# A nanobody against a phage gp6-like head-tail connector protein

The surface covered by this nanobody was a mostly helical face of a phage gp6-like head-tail connector protein from Bacillota, with greasy side chains lying among amides and charges. All structures and binding outcomes described here came from computation, and none from measurement.

Target sequence: MTDLVKVKKDFITLSSLSEEEAGKYESLIYMETEYINSLLKNDGDENKNTVVFLCAARAYYQYVLTNQSEGITSFKAGDVSYSIDTSSNLENAKAICNFAFEQCTSLIKDKGFAFEAV

Starting nanobody: QVQLQESGGGLVQPGGSLRLSCAASGSSIIFDVVGWYRQDPGKGRELVALILKDGTPYYAGSVKGRFTISRDNAKNTVYLEMSSLKPEDTAVYYCNAYVISPSTGQQSFWGQGTQVTVSS

In silico complex, binder last:
């Protein structure tokens, strides 16, 4: 069974949320963790540090997507300083998630599908 | 062809410091993510730190406060400054650079590793 305390700790590190605020996302953390666990080749790999981090990175990507996507619409106005910062948060979250997945490709049954599900 | 070369490893006493470098050659690509990993023989690699294109850093809990990652895009080099080193920091340290290309998808490049040994 995946250690969700470790996943939440990595999610807090990535999101910079307080423990209290991060608690609002425990269902998201659980769902992403359960999804990744369903893709693992071997039982027991769910607690490897790279898998734990992948679970947290995916949860963080979904958090950013639902809470910070407003910045992408600011690109349409052509003013860049504030909008780029918001767009960078989403791009950064995606880059982290993809980076984490690349560390787990040997452990995952369906590499391409897991990437697209994010 | 992109090549990554780590340097700065060595033998150091507990409490000591080292600075690792990861220099990219063969391309002027600005990587989306660069990370430092470490690995004991026979074990999986552990993420130590990563740094994003805009310079935003992230650290594993085990090294937070002791390690600092930074990047110099003009020199195509990423640094890991390690202080207050402990015997459990002993490992081969690898850098990994990752880029997303709109035309070719995602690409990842690994260095060959540099040994860090923390021992009396």
């Amino acid at each position: 069974m995946t250690d969700l305390v470790k996943v939440k700790k990595d999610f807090i590190t990535l999101s910079s949320l307080s423990e209290e605020e991060a608690g609002k996302y425990e269902s998201l953390i659980y769902m992403e963790t359960e999804y990744i666990n369903s893709l693992l080749k071997n039982d027991g790999d769910e607690n490897k540090n790279t898998v734990v981090f992948l679970c947290a990175a995916r949860a963080y990507y979904q958090y950013v997507l639902t809470n910070q996507s407003e910045g992408i619409t600011s690109f349409k106005a052509g003013d860049v300083s504030y909008s780029i910062d918001t767009s960078s948060n989403l791009e950064n979250a995606k880059a982290i998630c993809n980076f984490a997945f690349e560390q787990c490709t040997s452990l995952i049954k369906d590499k391409g599908f897991a990437f697209e599900a994010v | 062809q992109v090549q990554l070369q780590e340097s700065g490893g060595g033998l150091v006493q507990p409490g000591g410091s080292l600075r690792l470098s990861c220099a990219a050659s063969g391309s002027s690509i600005i990587f989306d993510v660069v990370g430092w990993y470490r690995q004991d023989p026979g074990k999986g690699r552990e993420l130590v730190a990563l740094i994003l294109k805009d310079g935003t850093p992230y650290y594993a809990g085990s090294v937070k406060g002791r390690f600092t990652i930074s990047r110099d895009n003009a020199k195509n080099t990423v640094y890991l400054e390690m202080s207050s080193l402990k015997p459990e920091d002993t490992a081969v340290y690898y850098c990994n650079a990752y880029v997303i290309s709109p035309s070719t998808g995602q690409q990842s490049f690994w260095g060959q590793g540099t040994q860090v040994t923390v021992s009396s």

Residues are numbered sequentially along each chain, without an antibody numbering scheme. Every substitution was in the binder, and each mutant was made from and compared with the reference, meaning the best design up to that point. The first reference was the starting nanobody, which could not be placed reliably on the target.

## The binder's CDR loops

T56S+Y58F+I100P was predicted to destabilize the complex. It removed a methyl and a hydroxyl from CDR2 and put a conformationally restricted proline in CDR3. Neither mutant nor reference had a dependable binding mode, so contacts could not explain the difference.

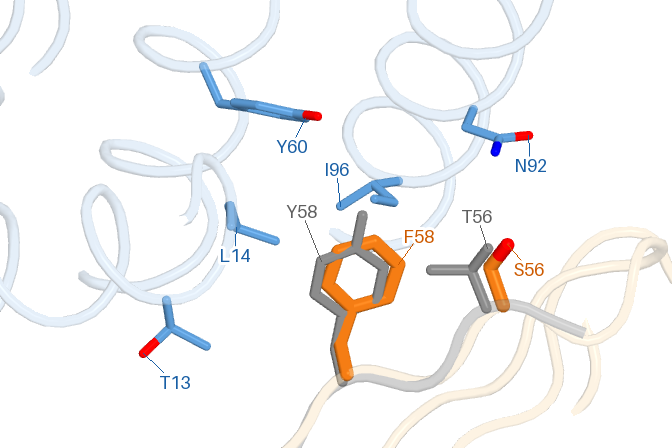
Y58F and T56S near target Thr13, Leu14 and Ile96, with old side chains in gray, new ones in orange and target residues in blue. The close-ups each come from a single predicted structure, whose polar contacts are dashed; the text follows the consensus of the predictions, so the two can differ.

For V33D+N96S, the prediction was a less stable complex. A small hydrophobic residue in CDR1 became an acid, and an amide in CDR3 became a shorter alcohol. The placement remained too uncertain to interpret.

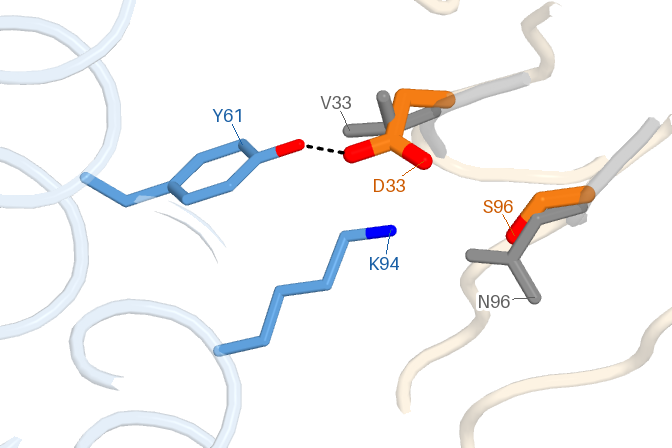
V33D and N96S with target Tyr61 and Lys94, the old binder laid onto the new pose.

Y58S+Y98F was predicted to destabilize the complex as well. CDR2 lost an aromatic ring and CDR3 a hydroxyl, again without a trustworthy pose. The starting nanobody remained the reference.

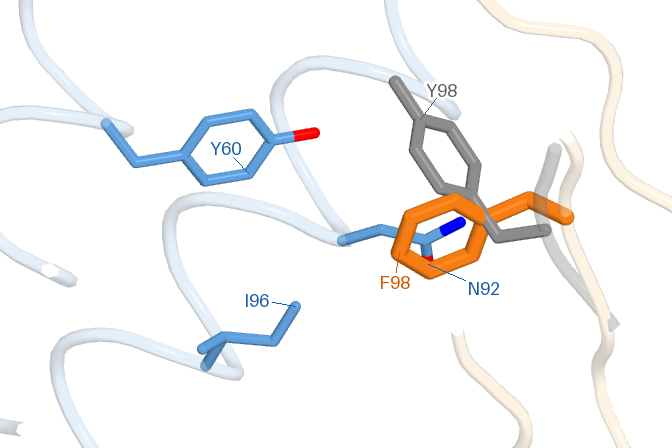
Y98F with target Tyr60, Asn92 and Ile96, the old binder laid onto the new pose.

Y98F+P102S+Q107R, all in CDR3, was predicted to stabilize the complex. A defined interface emerged, with binder Phe98 lying against target Asn98, Phe99 and Glu102. Binder Arg107 formed a salt bridge to that glutamate, which the original neutral glutamine could not have done, while binder Ser102 made no persistent contact. The ring and the charge both plausibly helped, although Y98F had not been enough when paired with Y58S. This mutant became the reference.

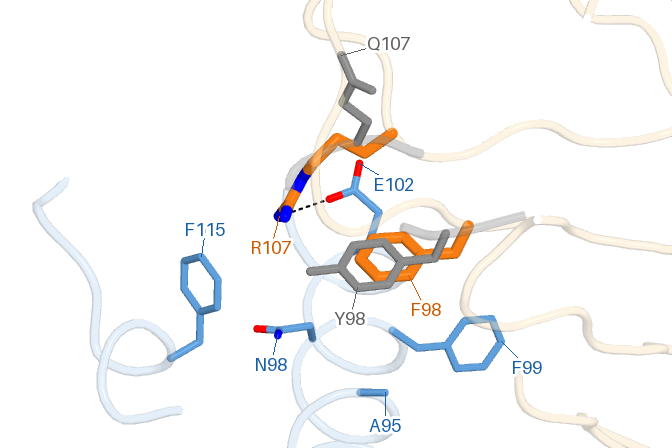
Y98F and Q107R beside target Asn98, Phe99 and Glu102.

## Around target Leu14, Ile96 and Phe99

Y58F+F98Y was predicted to destabilize the complex severely. In the reference, binder Tyr58 had rested on target Leu14 and Ile96, and binder Phe98 on the helix around target Phe99. With a hydroxyl taken from one ring and added to the other, the pose was no longer reliable. A partly buried hydroxyl at binder position 98 might have been costly, but the two changes could not be separated.

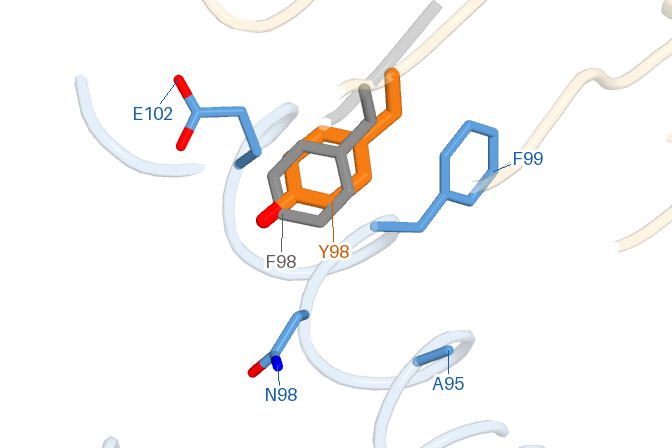
F98Y near target Ala95, Asn98, Phe99 and Glu102.

A large predicted destabilization followed L52R+Y59F in CDR2. Binder Leu52 had sat against target Asn92 and Ile96, whereas binder Tyr59 only grazed target Thr13. The mutant had no settled position, and I would suspect the long, charged arginine, a poor match for an isoleucine surface.

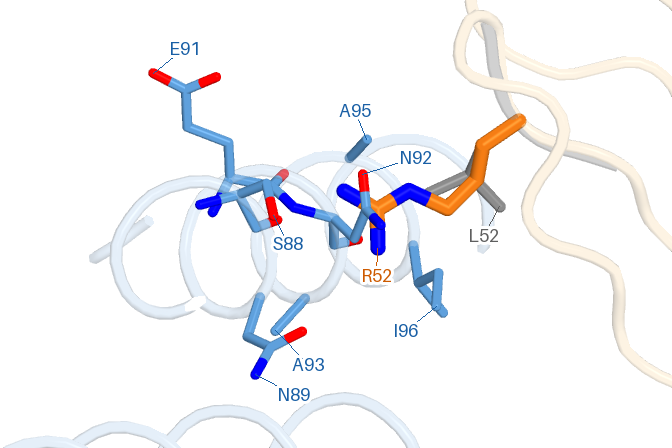
L52R near target Asn92, Ala95 and Ile96, the mutant laid onto the earlier design's pose.

With Y58H+T104S, the complex was predicted to be far more stable. Binder His58 gave up the tyrosine's contact with target Ile96, but stayed against target Leu14 and hydrogen-bonded to its backbone. Target Gln103 also changed hydrogen-bond partners, from binder Asn96 to the framework's Tyr37. Binder position 104 in CDR3 had no lasting contact before or after, making the histidine the likelier cause: its compact ring can offer both a packing face and a polar nitrogen. Both substitutions were carried into the new reference.

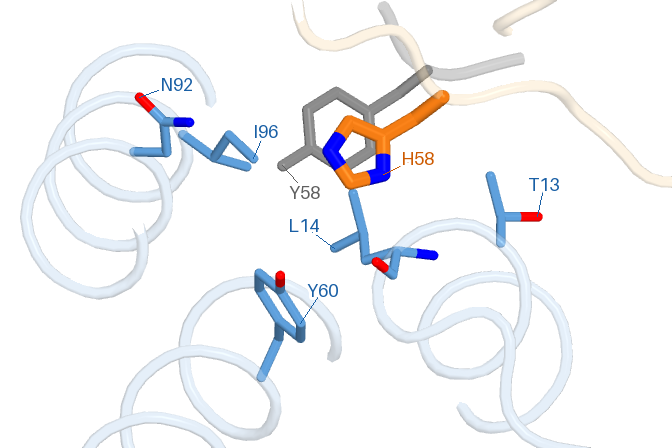
Y58H among target Thr13, Leu14, Tyr60 and Ile96.

L52I+S108V was predicted to destabilize the complex greatly. Binder Leu52 had contacted target Asn92 and Ile96, and Ser108 in CDR3 had just brushed target Glu102; afterwards the binder could not be placed with confidence. Isoleucine is as hydrophobic as leucine but branches nearer the backbone, so shape may have mattered, unless the valine was responsible.

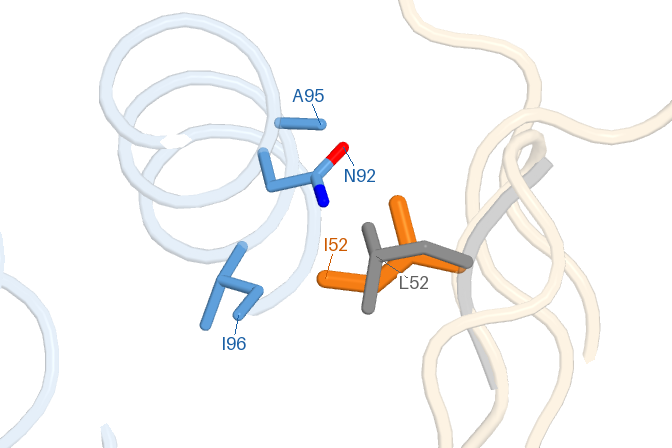
L52I near target Asn92, Ala95 and Ile96, the mutant laid onto the earlier design's pose.

The CDR2 pair L50N+Y59R also brought a steep loss of predicted stability. Binder Leu50 had leaned on target Ile96, with binder Tyr59 at the fringe by target Thr13, and the mutant lacked a clear binding mode. An amide facing isoleucine would probably shed water without gaining a hydrogen-bond partner.

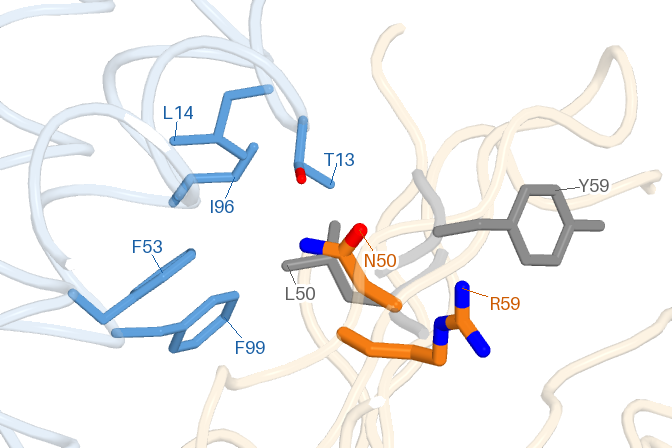
L50N and Y59R with target Thr13, Leu14, Phe53 and Ile96.

L52V+F98W was predicted to leave the complex much less stable. Yet binder Val52 still met target Asn92 and Ile96, and binder Trp98 added target Ala95 to the phenylalanine's partners. Binder His58 now reached target Ile96, while binder Asn96 touched target Phe99 and regained its bond to Gln103. The contact that disappeared was binder Arg107 against target Glu102. Perhaps the larger indole displaced the arginine, or valine filled its space less well; either way, added contacts did not mean a better fit.

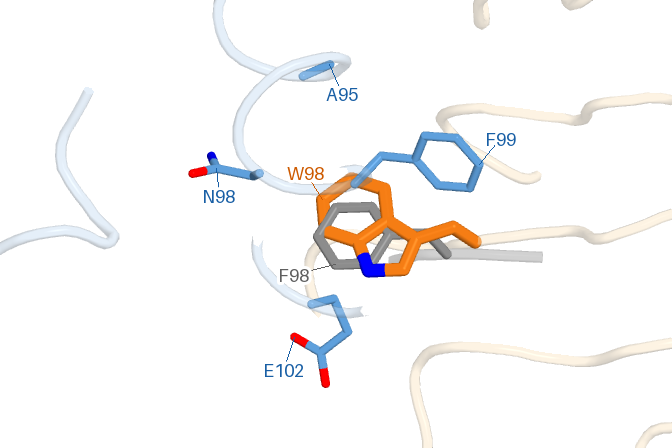
F98W against target Ala95, Asn98, Phe99 and Glu102.

G35L+L52K+S108Y was predicted to be heavily destabilizing. Binder Gly35 in CDR1 had made no regular target contact, Leu52 had lain against target Asn92 and Ile96, and Ser108 had skimmed target Glu102. No credible pose remained. Charge beside the isoleucine or new bulk at either small residue could have been the cause.

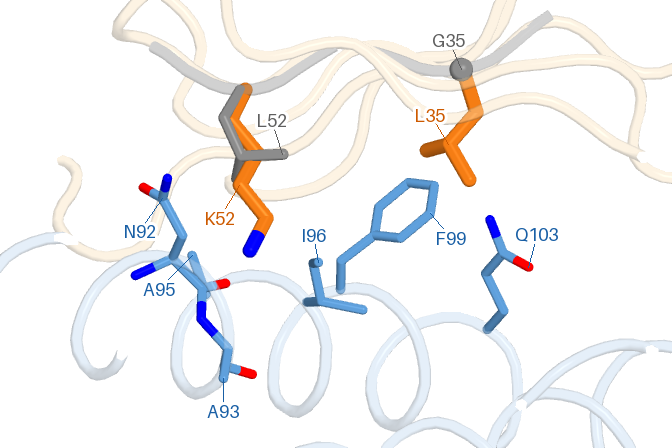
L52K and G35L near target Asn92, Ile96, Phe99 and Gln103, the mutant laid onto the earlier design's pose.

## Around target Ala95 and the edges of the site

V99Y+I100G in CDR3 was predicted to stabilize the complex. Binder Ile100 had touched target Ala95, a contact that glycine gave up, and binder position 99 engaged the target consistently as neither valine nor tyrosine. The contacts therefore did not explain the gain, though glycine may have let the loop adopt an easier conformation. This mutant became the reference.

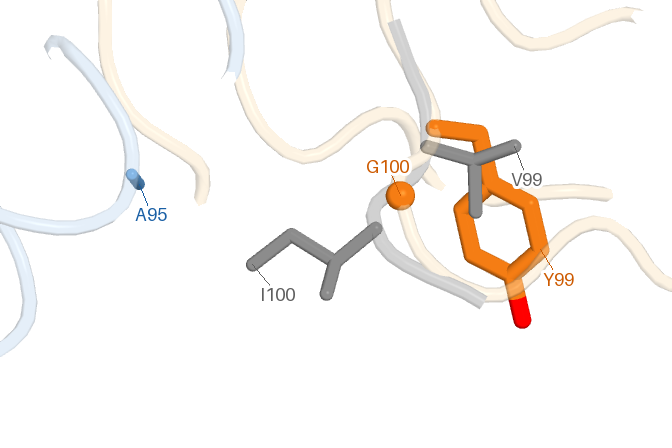
I100G and V99Y near target Ala95.

H58F+F98Y lowered the predicted stability of the complex. Binder Phe58 lay on target Leu14 and Ile96 but could not make the histidine's backbone hydrogen bond. Binder Tyr98 kept the phenylalanine's neighbours, target Asn98, Phe99 and Glu102, and binder Asn96 bonded to target Gln103 again. The missing bond to Leu14 was the most visible explanation, although the added hydroxyl may have contributed.

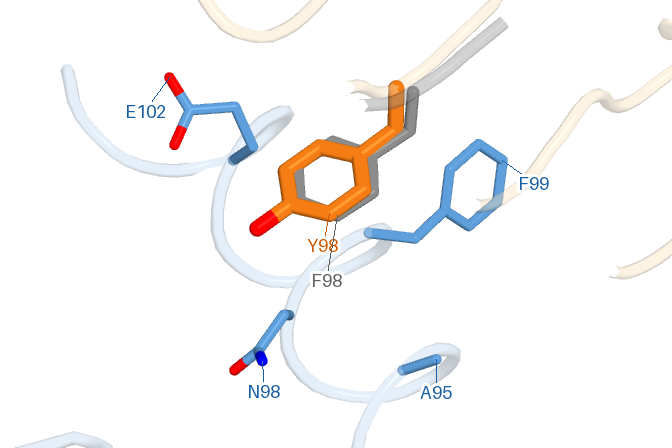
F98Y against target Asn98, Phe99 and Glu102, with Ala95 nearby.

D54I+S108R was predicted to destabilize the complex sharply. Binder Asp54 in CDR2 had hydrogen-bonded to target Asn92, which an isoleucine side chain cannot do. Arginine in place of binder Ser108 might have complemented nearby target Glu102, but the pose became uncertain and offered no evidence of such a pairing.

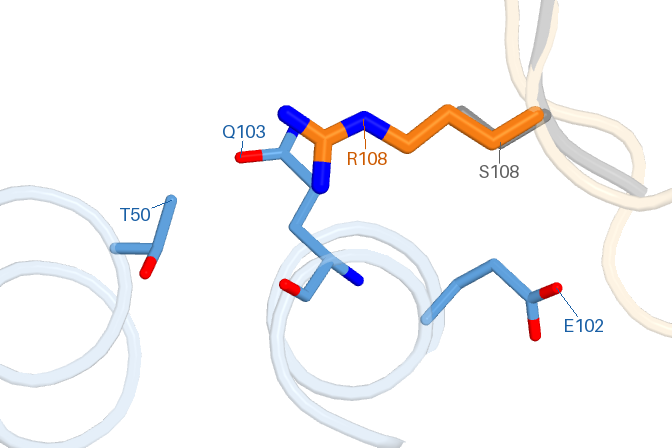
S108R near target Thr50, Glu102 and Gln103, the mutant laid onto the earlier design's pose.

For V33I+Y59R, the model predicted destabilization. In CDR1, binder Ile33 kept the valine's contacts with target Ala95 and Phe99 and extended to Ile96, while binder Leu50 lost its hold on that same isoleucine. The extra carbon may simply have crowded out a useful neighbour. Binder Arg59, like the tyrosine, only glanced off target Thr13. Its presence in a defined pose suggested that L50N had been the more disruptive half of L50N+Y59R.

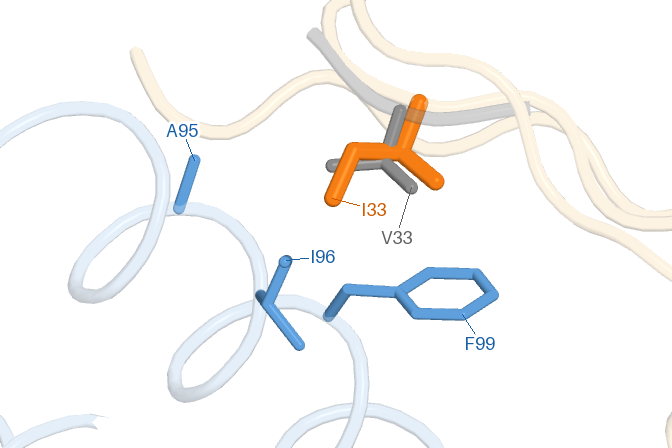
V33I beside target Ala95, Ile96 and Phe99.

H58T+R107P caused a large drop in predicted stability. Binder Thr58 touched target Thr13 and Leu14 without the histidine's backbone bond, and binder Pro107 still met target Glu102 but had no charge to offer it. Target Gln103 switched from binder Tyr37 back to Asn96, and binder Leu50 parted from target Ile96. Weakening opposite edges of the site together may have shifted the whole nanobody.

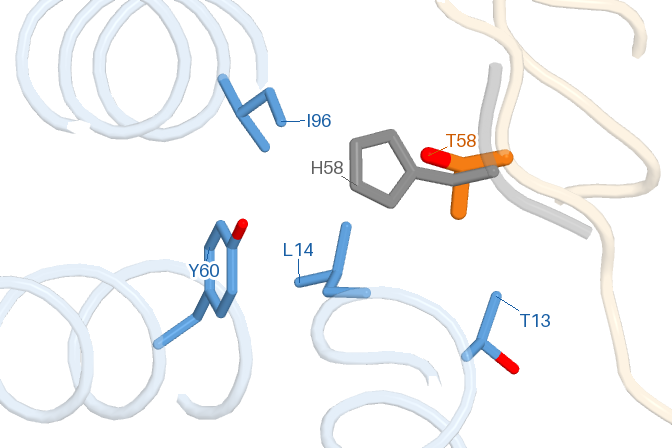
H58T among target Thr13, Leu14, Tyr60 and Ile96.

L52F+F98Y was predicted to destabilize the complex profoundly. It enlarged the binder residue facing target Asn92 and Ile96 and added a hydroxyl to the ring beside target Phe99, leaving no dependable pose. Since Tyr98 had been compatible with a defined interface in H58F+F98Y, the bulky Phe52 seemed the likelier problem.

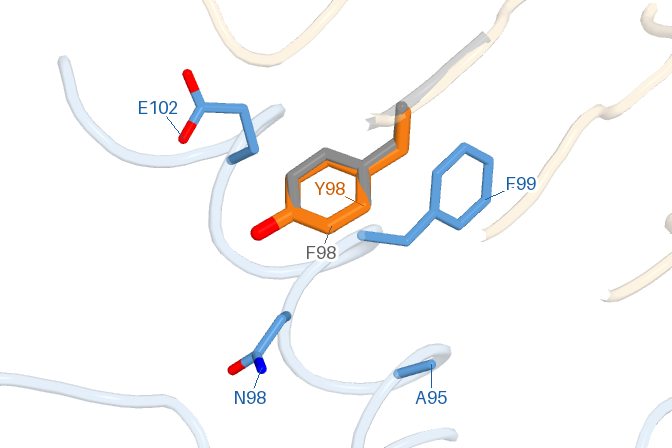
F98Y near target Asn98, Phe99 and Glu102, the mutant laid onto the earlier design's pose.

## The interface as a whole

The best design was the reference established by V99Y+I100G, carrying Y58H+Y98F+V99Y+I100G+P102S+T104S+Q107R relative to the start. It was predicted to form a far more stable complex than the starting nanobody, with a confidently modelled interface.

Final nanobody: QVQLQESGGGLVQPGGSLRLSCAASGSSIIFDVVGWYRQDPGKGRELVALILKDGTPHYAGSVKGRFTISRDNAKNTVYLEMSSLKPEDTAVYYCNAFYGSSSSGQRSFWGQGTQVTVSS

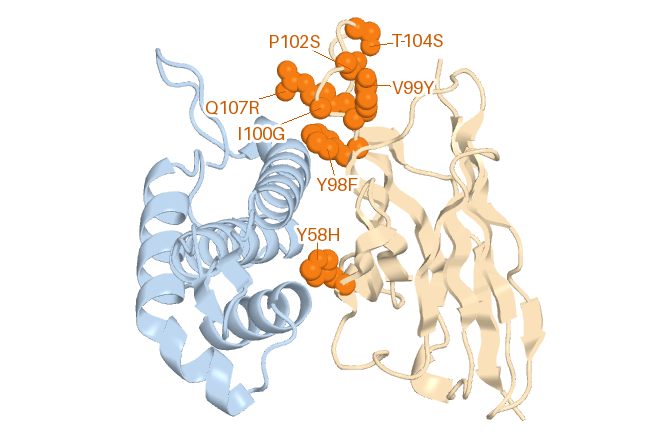
The whole final complex, with the target in pale blue, the binder in pale orange and side chains that differ from the start as orange spheres.

The predictions favored a closely fitted hydrophobic centre over target Phe53, Ala95, Ile96 and Phe99, supplied by binder Val33, Leu47, Leu50, Leu52 and Phe98. Leucine at binder position 52 looked especially particular, since every mutant replacing it, whether with a charged, smaller, differently branched or aromatic residue, was predicted to be much less stable. Phenylalanine at binder position 98 fared better than tyrosine or tryptophan in the combinations that replaced it. No substitution was tested alone, so these preferences remain inferences.

Around that centre, the predictions favored specific polar partners: binder His58 for the backbone of target Leu14, Asp54 for target Asn92, Tyr37 for target Gln103, and a long, positive Arg107 beside target Glu102. The backbone of framework Arg45 also bonded to target Asn49. Glycine at binder position 100, together with Tyr99, was favored without any persistent target contact. The changes to avoid, by these predictions, were charges or amides facing target Ile96, extra bulk in the centre, and the exchange of a hydrogen bond at the rim for more hydrophobic contact.